# Designing a nanobody against a class II aldolase/adducin N-terminal domain

A binder must displace water from its site and replace whatever hydrogen bonds that water supplied. Here, helices and strands place aromatic and aliphatic side chains beside acidic ones, so the problem is to cover the greasy surface without stranding the polar groups.

The target is a class II aldolase/adducin N-terminal domain-containing protein from the FCB group, possibly just one domain of it. All structures and outcomes here are computed predictions, with none measured by experiment.

Target sequence: MVIQKWTAKMKPMQRPEFIETLKELNHLYRKHGRVVWSRVHNELYGGHVIFMERDFPDIQTLDTDETHSLEPDIFETKVRLLESVVPGSVVVTHYHAVDMA

Starting nanobody: QVQLVETGGGLVQTGGSLRLSCKASGRTIEAYNMGWFRQAPGKERDFVAKILGFVGRITYADSVKGRFTISRDNASNMVYLLMNNLKPEDTAVYYCAAGRYARGDLTSPEDYDYWGQGTQVTVSS

Folding the sequences together gives this model.
């Protein structure tokens, strides 16, 4: 399992708008059969950092999701989402899940 | 709905470096898939590098991997191509491109919606 983690700093007073737009983005992702953002977290102490994650079964599914998408409504919603964050603050990292069972 | 202007081309000797800039206006480029392509005389427009919108994943053509670096500055709405260890084979017109969504692996010109007019890079022996 591959985990994509997206992290950004919120612009002042923009967290409610970000969350509302992210809910819309996930609705559109479900509508188009794409992998949704989950595990959405705010920074606990003093920061305006938000984290969100998506899980893919393998790297090939991740690559397909990122390169074979023809959804104008998703694109416009992503533009709106990015308006709530500090430009240049987005960091994306990828992980292999470790099985602890 | 986005306009792209490339700058930074010029004449450089083999082994030299150049940094190309692509200034975008109209909309934030962070949501767009951004690419660099190049076209040598008598050849087709070839993929050089891309950076995916939103998630920011970067890919290079094999011929430039390790020598070229794509980056973007979302605050200034700029995309860059840093070209090191230039060779005569790198001589081409370089184009910046932007795409709203993907129809393939984003390594073909047909995958992109908006183009700059290009900047000439000439690498002398």
């Amino acid at each position: 399992m591959v985990i994509q983690k997206w992290t950004a700093k919120m612009k002042p007073m923009q967290r409610p708008e970000f969350i509302e737009t992210l809910k819309e983005l996930n609705h559109l992702y479900r509508k188009h059969g794409r992998v949704v953002w989950s595990r959405v977290h705010n920074e606990l102490y003093g920061g305006h950092v938000i984290f969100m994650e998506r899980d893919f079964p393998d790297i090939q599914t991740l690559d397909t999701d990122e390169t074979h998408s023809l959804e104008p409504d998703i694109f416009e919603t992503k533009v709106r989402l990015l308006e709530s964050v500090v430009p240049g603050s987005v960091v994306v990292t990828h992980y292999h899940a470790v099985d602890m069972a | 709905q986005v306009q792209l202007v490339e700058t930074g081309g010029g004449l450089v000797q083999t082994g030299g470096s150049l940094r190309l800039s692509c200034k975008a206006s109209g909309r934030t480029i962070e949501a767009y898939n951004m690419g660099w392509f190049r076209q040598a005389p008598g050849k087709e427009r070839d993929f050089v590098a891309k950076i995916l919108g939103f998630v920011g994943r970067i890919t290079y053509a094999d011929s430039v991997k390790g020598r070229f670096t794509i980056s973007r500055d979302n605050a200034s709405n700029m995309v860059y191509l840093l070209m090191n260890n230039l060779k005569p084979e790198d001589t081409a017109v370089y184009y910046c491109a932007a795409g709203r969504y993907a129809r393939g692996d984003l390594t073909s010109p047909e995958d992109y919606d908006y183009w700059g007019q290009g900047t000439q890079v000439t690498v002398s022996s």

Numbering runs sequentially along each chain, without an antibody scheme. Edited residues belong to the binder, mainly its loops CDR1, CDR2 and CDR3. Each candidate is made from and compared with the baseline, the best design so far.

## 1. Val55 to Thr

Val55, in CDR2, packs against the target's Gln4, Glu66 and Val92. Threonine is predicted to boost binding and enters the baseline. It keeps those contacts and adds a hydrogen bond to Glu66, probably because it offers the carboxylate a hydroxyl while preserving valine's shape. The binder's Leu52 and Leu106 also reach target Thr67.

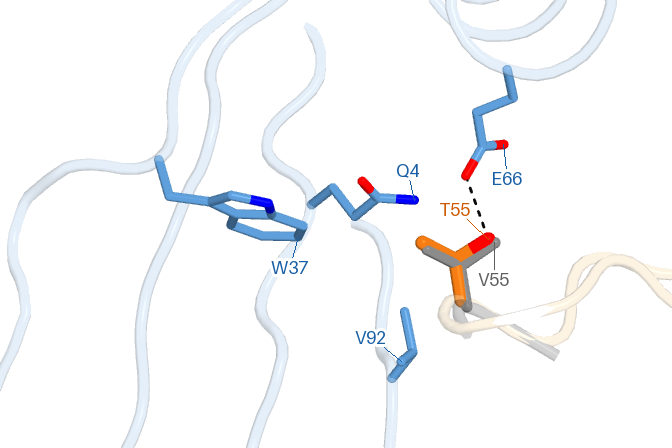
Val55 to Thr near Gln4, Trp37, Glu66 and Val92, with the old side chain gray, the new one orange and target residues blue. Here and below, any dashes link polar atoms that lie close in one sampled model; some don't hold up in repeat predictions, and the text doesn't count them.

## 2. Ala102 to Ile

In CDR3, Ala102 touches target Thr67 and His68 and forms a backbone hydrogen bond with Ser69. With isoleucine, predicted affinity falls, so alanine stays. Ile102 spreads across the target from Glu66 to Ser69 and bonds to Leu70's backbone instead, while binder Leu52 and Leu106 lose Thr67. Its bulk may displace neighbouring residues.

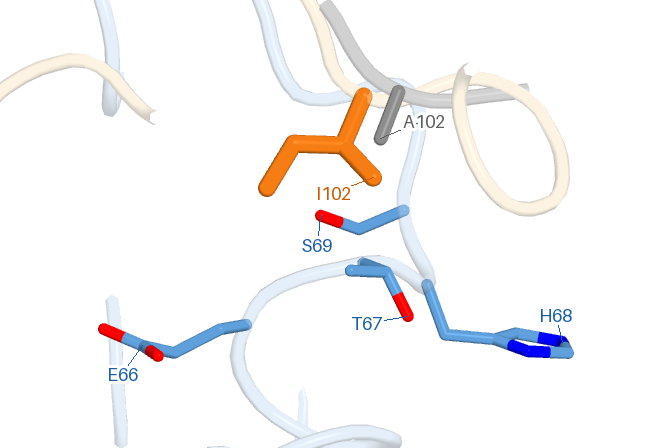
Ala102 to Ile beside target Glu66, Thr67, His68 and Ser69.

## 3. Leu106 to Lys

Leu106, also in CDR3, rests on target Thr67. This candidate is predicted to bind worse and is dropped. Lysine hydrogen-bonds to Thr67's backbone, but binder Leu52 loses its contact with that residue. The new bond apparently fails to repay the lost nonpolar packing.

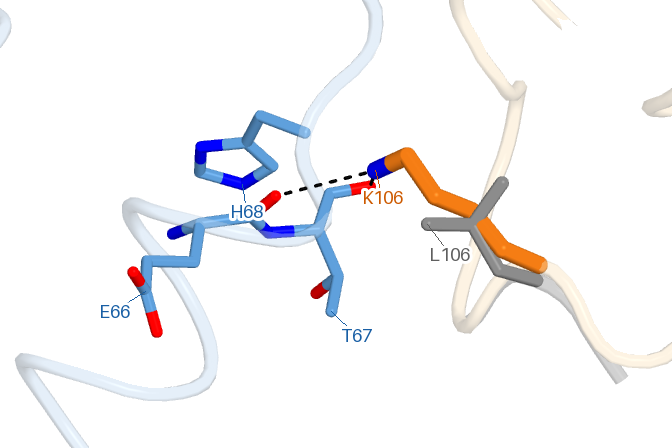
Leu106 to Lys near target Glu66, Thr67 and His68.

## 4. Glu30 to Asp, Arg100 to Lys and Ala102 to Ser

Glu30 in CDR1 touches target Leu82, Arg100 in CDR3 lies against Phe75, and Ala102 meets Thr67, His68 and Ser69. Predicted affinity increases, and all three edits join the baseline.

Asp30 and Lys100 keep their predecessors' partners, while Ser102 retains only the backbone bond to Ser69. Binder Ala75 gains target Pro87, and binder Thr55 loses Gln4. These contacts offer no clear explanation, and no single edit can take the credit.

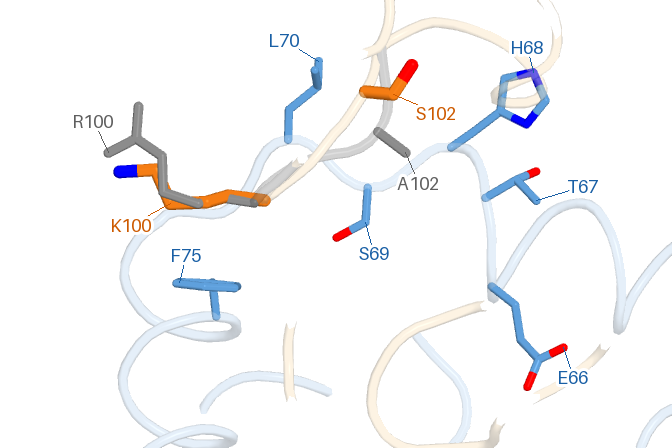
Ala102 to Ser and Arg100 to Lys, with target Glu66 through Leu70 and Phe75.

## 5. Ser102 to Gln

Ser102 engages the target through its backbone bond to Ser69. Glutamine is expected to reduce affinity, and serine remains. Gln102 bonds to Thr67's backbone and touches Thr67, His68 and Leu70, but the Ser69 bond disappears and several CDR2 contacts go too. As with isoleucine, a larger residue seems to gain local contacts at its neighbours' expense.

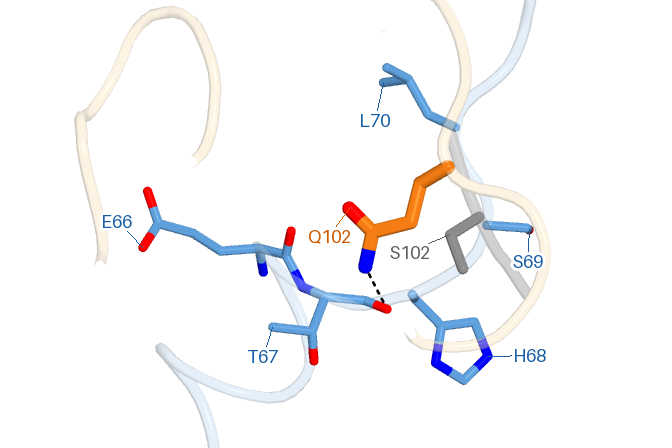
Ser102 to Gln alongside target Glu66 through Leu70.

## 6. Tyr101 to Lys

Tyr101 in CDR3 covers the target's Leu70, Pro72 and Phe75. Predicted affinity falls sharply, and the edit is rejected. Lysine still reaches Leu70 and Pro72 but loses Phe75. A flexible, charged chain is probably a poor substitute for a flat ring on this hydrophobic patch.

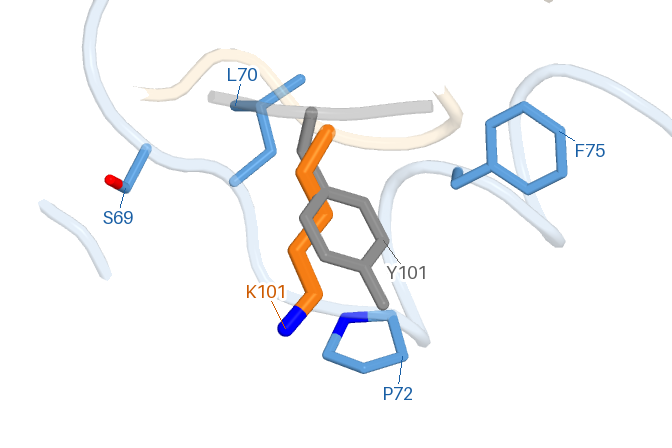
Tyr101 to Lys near target Ser69, Leu70, Pro72 and Phe75.

## 7. Arg57 to Phe

Arg57 in CDR2 forms salt bridges with target Asp63 and Glu66 and touches Leu62 and His94. The candidate is predicted to bind better and becomes the baseline. Phe57 packs against all of those residues and also Ile59, while binder Thr55 gains Gln4 and Trp37 but loses Val92. Surface salt bridges compete with water, so burying nonpolar surface may be worth more here.

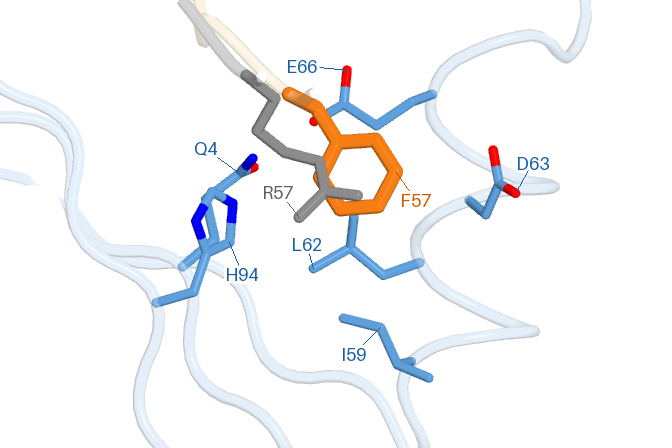
Arg57 to Phe among target Gln4, Ile59, Leu62, Asp63, Glu66 and His94.

## 8. Tyr32 to Lys

Tyr32 in CDR1 lies against target Phe75. Lysine is predicted to diminish binding greatly, so tyrosine stays. The candidate cannot be placed reliably on the target, leaving its contacts unknown. Losing the packing between aromatic rings is a plausible cause.

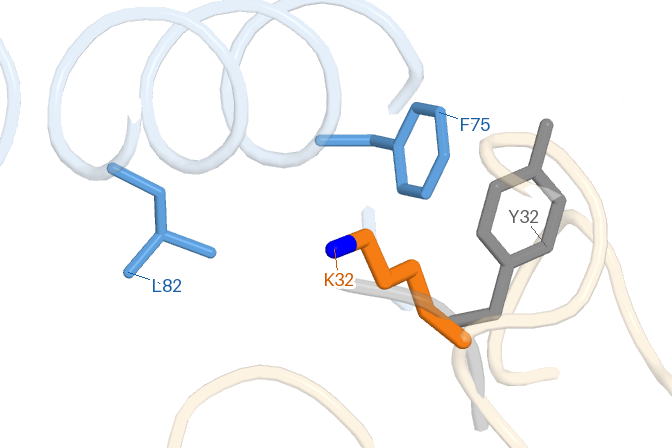
Tyr32 to Lys with target Phe75 and Leu82.

## 9. Tyr32 to Thr

The same tyrosine, resting on target Phe75, now gives way to a small, neutral residue. Predicted affinity decreases steeply, and the baseline holds. Again no dependable binding geometry emerges. Since threonine is uncharged, the missing ring is a likelier common cause than lysine's charge.

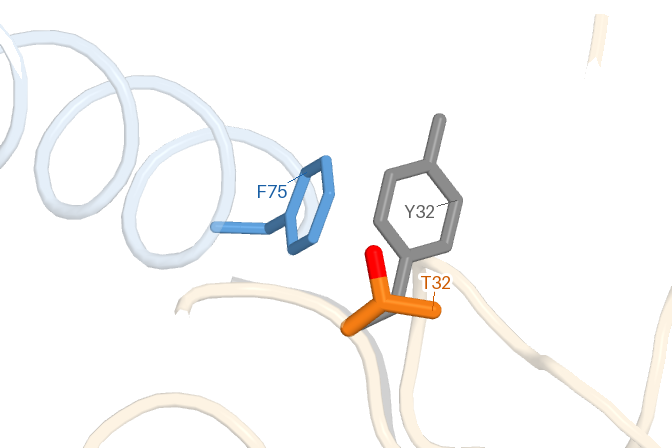
Tyr32 to Thr beside target Phe75.

## 10. Phe57 to Leu

Phe57 spans target Ile59, Leu62, Asp63, Glu66 and His94. Predicted affinity is essentially unchanged, and phenylalanine is retained. Leucine touches only Asp63 and Glu66, so the contacts do not explain the tie. An aromatic ring appears to be optional here.

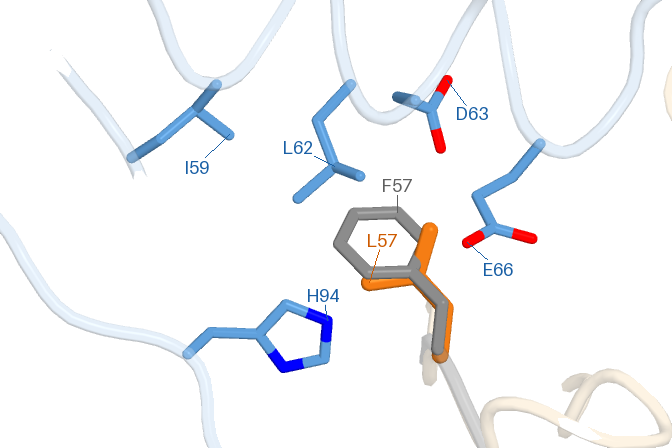
Phe57 to Leu with target Ile59, Leu62, Asp63, Glu66 and His94.

## 11. Leu52 to Ile

The binder's Leu52, in CDR2, packs against target Glu66. Isoleucine is expected to enhance affinity and is carried forward. It keeps the Glu66 contact, while binder Leu106 regains Thr67 and binder Phe54 loses Leu25. Branching closer to the backbone may settle the loops differently, though the contacts give little evidence.

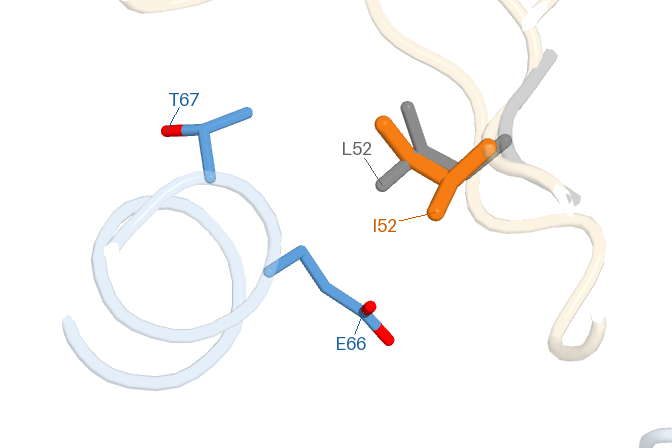
Leu52 to Ile near target Glu66 and Thr67.

## 12. Tyr32 to Lys

In the updated baseline, Tyr32 still meets target Phe75. Lysine is once more predicted to bind far worse and is discarded. The binding arrangement remains uncertain, suggesting that Ile52 cannot compensate for the missing ring.

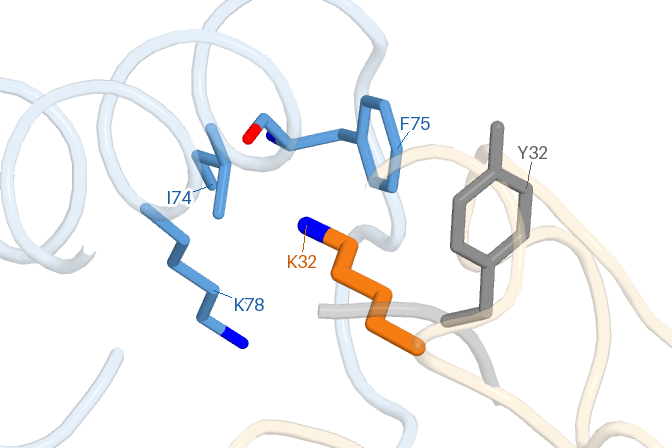
Tyr32 to Lys laid onto the earlier design's pose, with target Ile74, Phe75 and Lys78.

## 13. Lys50 to His, Tyr101 to Arg and Asp105 to Ser

Lys50 in CDR2 and Asp105 in CDR3 only graze target Thr67, whereas Tyr101 covers Leu70, Glu71, Pro72 and Phe75. Together the edits are expected to reduce affinity greatly, and none is kept.

His50 and Ser105 remain marginal, Arg101 holds only Leu70, and binder Leu106 loses Leu70. Candidate 6 makes the lost tyrosine the leading suspect, but the other edits may contribute.

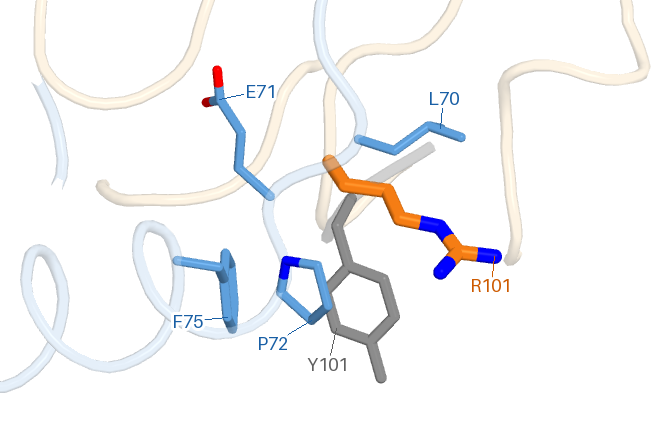
Tyr101 to Arg with target Leu70, Glu71, Pro72 and Phe75.

## 14. Leu106 to Met

Leu106 now contacts both Thr67 and Leu70 on the target. With methionine, predicted affinity falls a long way, so leucine stays. Met106 keeps only Thr67, and a new salt bridge between binder Lys50 and target Asp63 does not make up the difference. Hydrophobicity alone seems insufficient, and leucine's branched shape may matter.

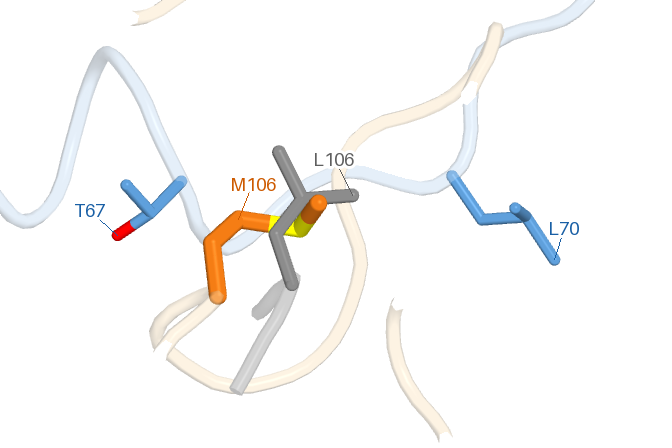
Leu106 to Met beside target Thr67 and Leu70.

## 15. Thr55 to Val

Thr55 touches target Gln4 and Trp37 and hydrogen-bonds to Glu66. Restoring valine is predicted to diminish binding severely, and threonine is kept. No trustworthy complex is obtained. Valine cannot donate the hydrogen bond, which fits candidate 1, but it was tolerated at the start. The hydroxyl may matter more now that Arg57 no longer pairs with Glu66.

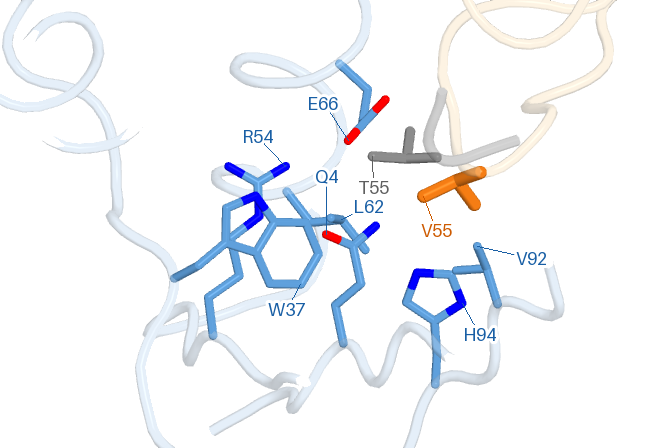
Thr55 to Val amid target Gln4, Trp37, Arg54, Leu62, Glu66, Val92 and His94.

## 16. Tyr32 to Lys, Ile52 to Leu and Asp105 to Asn

Tyr32 packs on target Phe75, Ile52 meets Glu66, and Asp105 brushes Thr67. Predicted affinity decreases markedly, and the baseline is unchanged. The candidate's position on the target is unresolved. Lys32 alone had the same effect, so this result says little about the other edits.

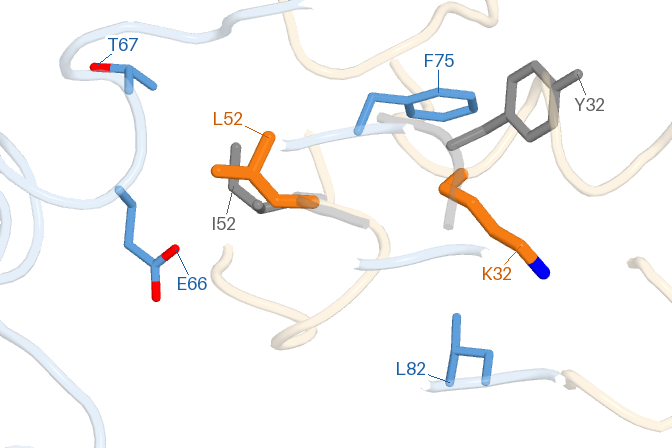
Tyr32 to Lys and Ile52 to Leu laid onto the earlier design's pose, with target Glu66, Thr67, Phe75 and Leu82.

## 17. Phe57 to Ile

Phe57 covers target Ile59, Leu62, Asp63, Glu66 and His94. Isoleucine is predicted to bind worse and is not adopted. It loses Ile59 and Asp63, while binder Ser102 shifts its backbone bond from Leu70 to Ser69 and binder Leu106 loses Leu70. Leucine touched less without penalty, so the difficulty may be isoleucine's branching next to the backbone.

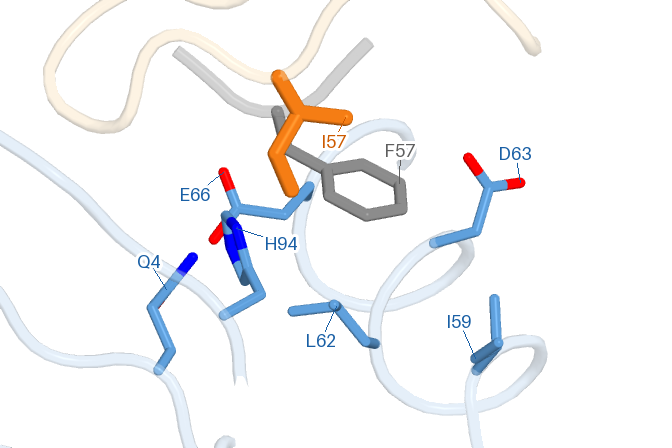
Phe57 to Ile with target Gln4, Ile59, Leu62, Asp63, Glu66 and His94.

## 18. Leu106 to Ser

Leu106 sits against target Thr67 and Leu70. Serine is expected to reduce affinity substantially, and leucine remains. Ser106 trades that packing for a hydrogen bond to Thr67's backbone, and binder Tyr101 loses Glu71 and Phe75. Leucine may therefore help support CDR3 as well as touching the target.

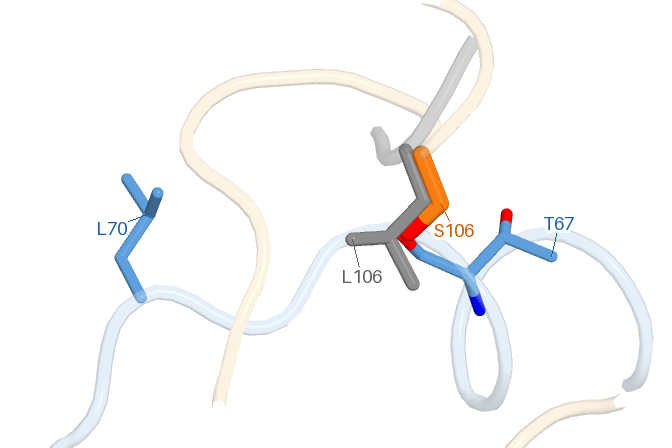
Leu106 to Ser near target Thr67 and Leu70.

## The final design

The best design is candidate 11, which differs from the start at Asp30, Ile52, Thr55, Phe57, Lys100 and Ser102. It is predicted to bind far better than the starting nanobody, and its interface is modelled with confidence.

Final sequence: QVQLVETGGGLVQTGGSLRLSCKASGRTIDAYNMGWFRQAPGKERDFVAKIIGFTGFITYADSVKGRFTISRDNASNMVYLLMNNLKPEDTAVYYCAAGKYSRGDLTSPEDYDYWGQGTQVTVSS

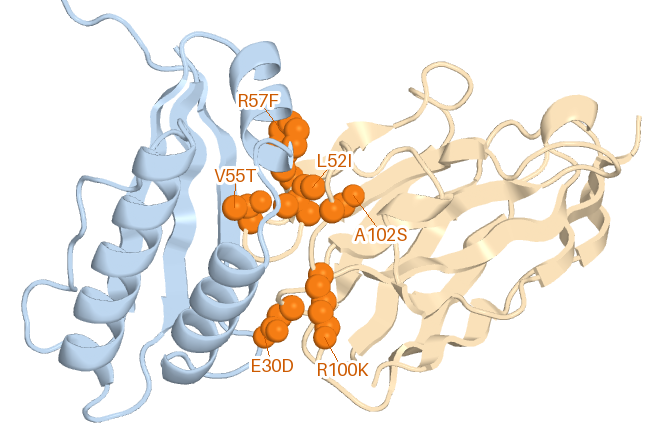
The final complex, with the target pale blue, the binder pale orange and side chains that differ from the start shown as orange spheres.

## What this target wants

The predictions favor aromatic cover for target Phe75 and its surroundings, supplied by binder Tyr32 and Tyr101. Binder Phe54 also packs extensively, against target Trp6, Trp37, Met52, Lys78, Leu81 and Leu82, although no edit tests its importance.

Around target Glu66, they favor threonine's hydroxyl at binder position 55, isoleucine at 52, and phenylalanine or leucine at 57. Along target Thr67 to Leu70, they favor leucine at binder position 106 and a small residue at 102 that preserves backbone hydrogen bonding. Binder Asp30, Lys100 and Ser102 are supported only as a group.

The predictions argue against replacing either tyrosine with a nonaromatic polar residue, enlarging position 102, putting isoleucine at 57, removing the hydroxyl at 55, or exchanging Leu106 for lysine, methionine or serine. At this site, a new hydrogen bond or salt bridge is a poor reason to give up well-fitted nonpolar packing.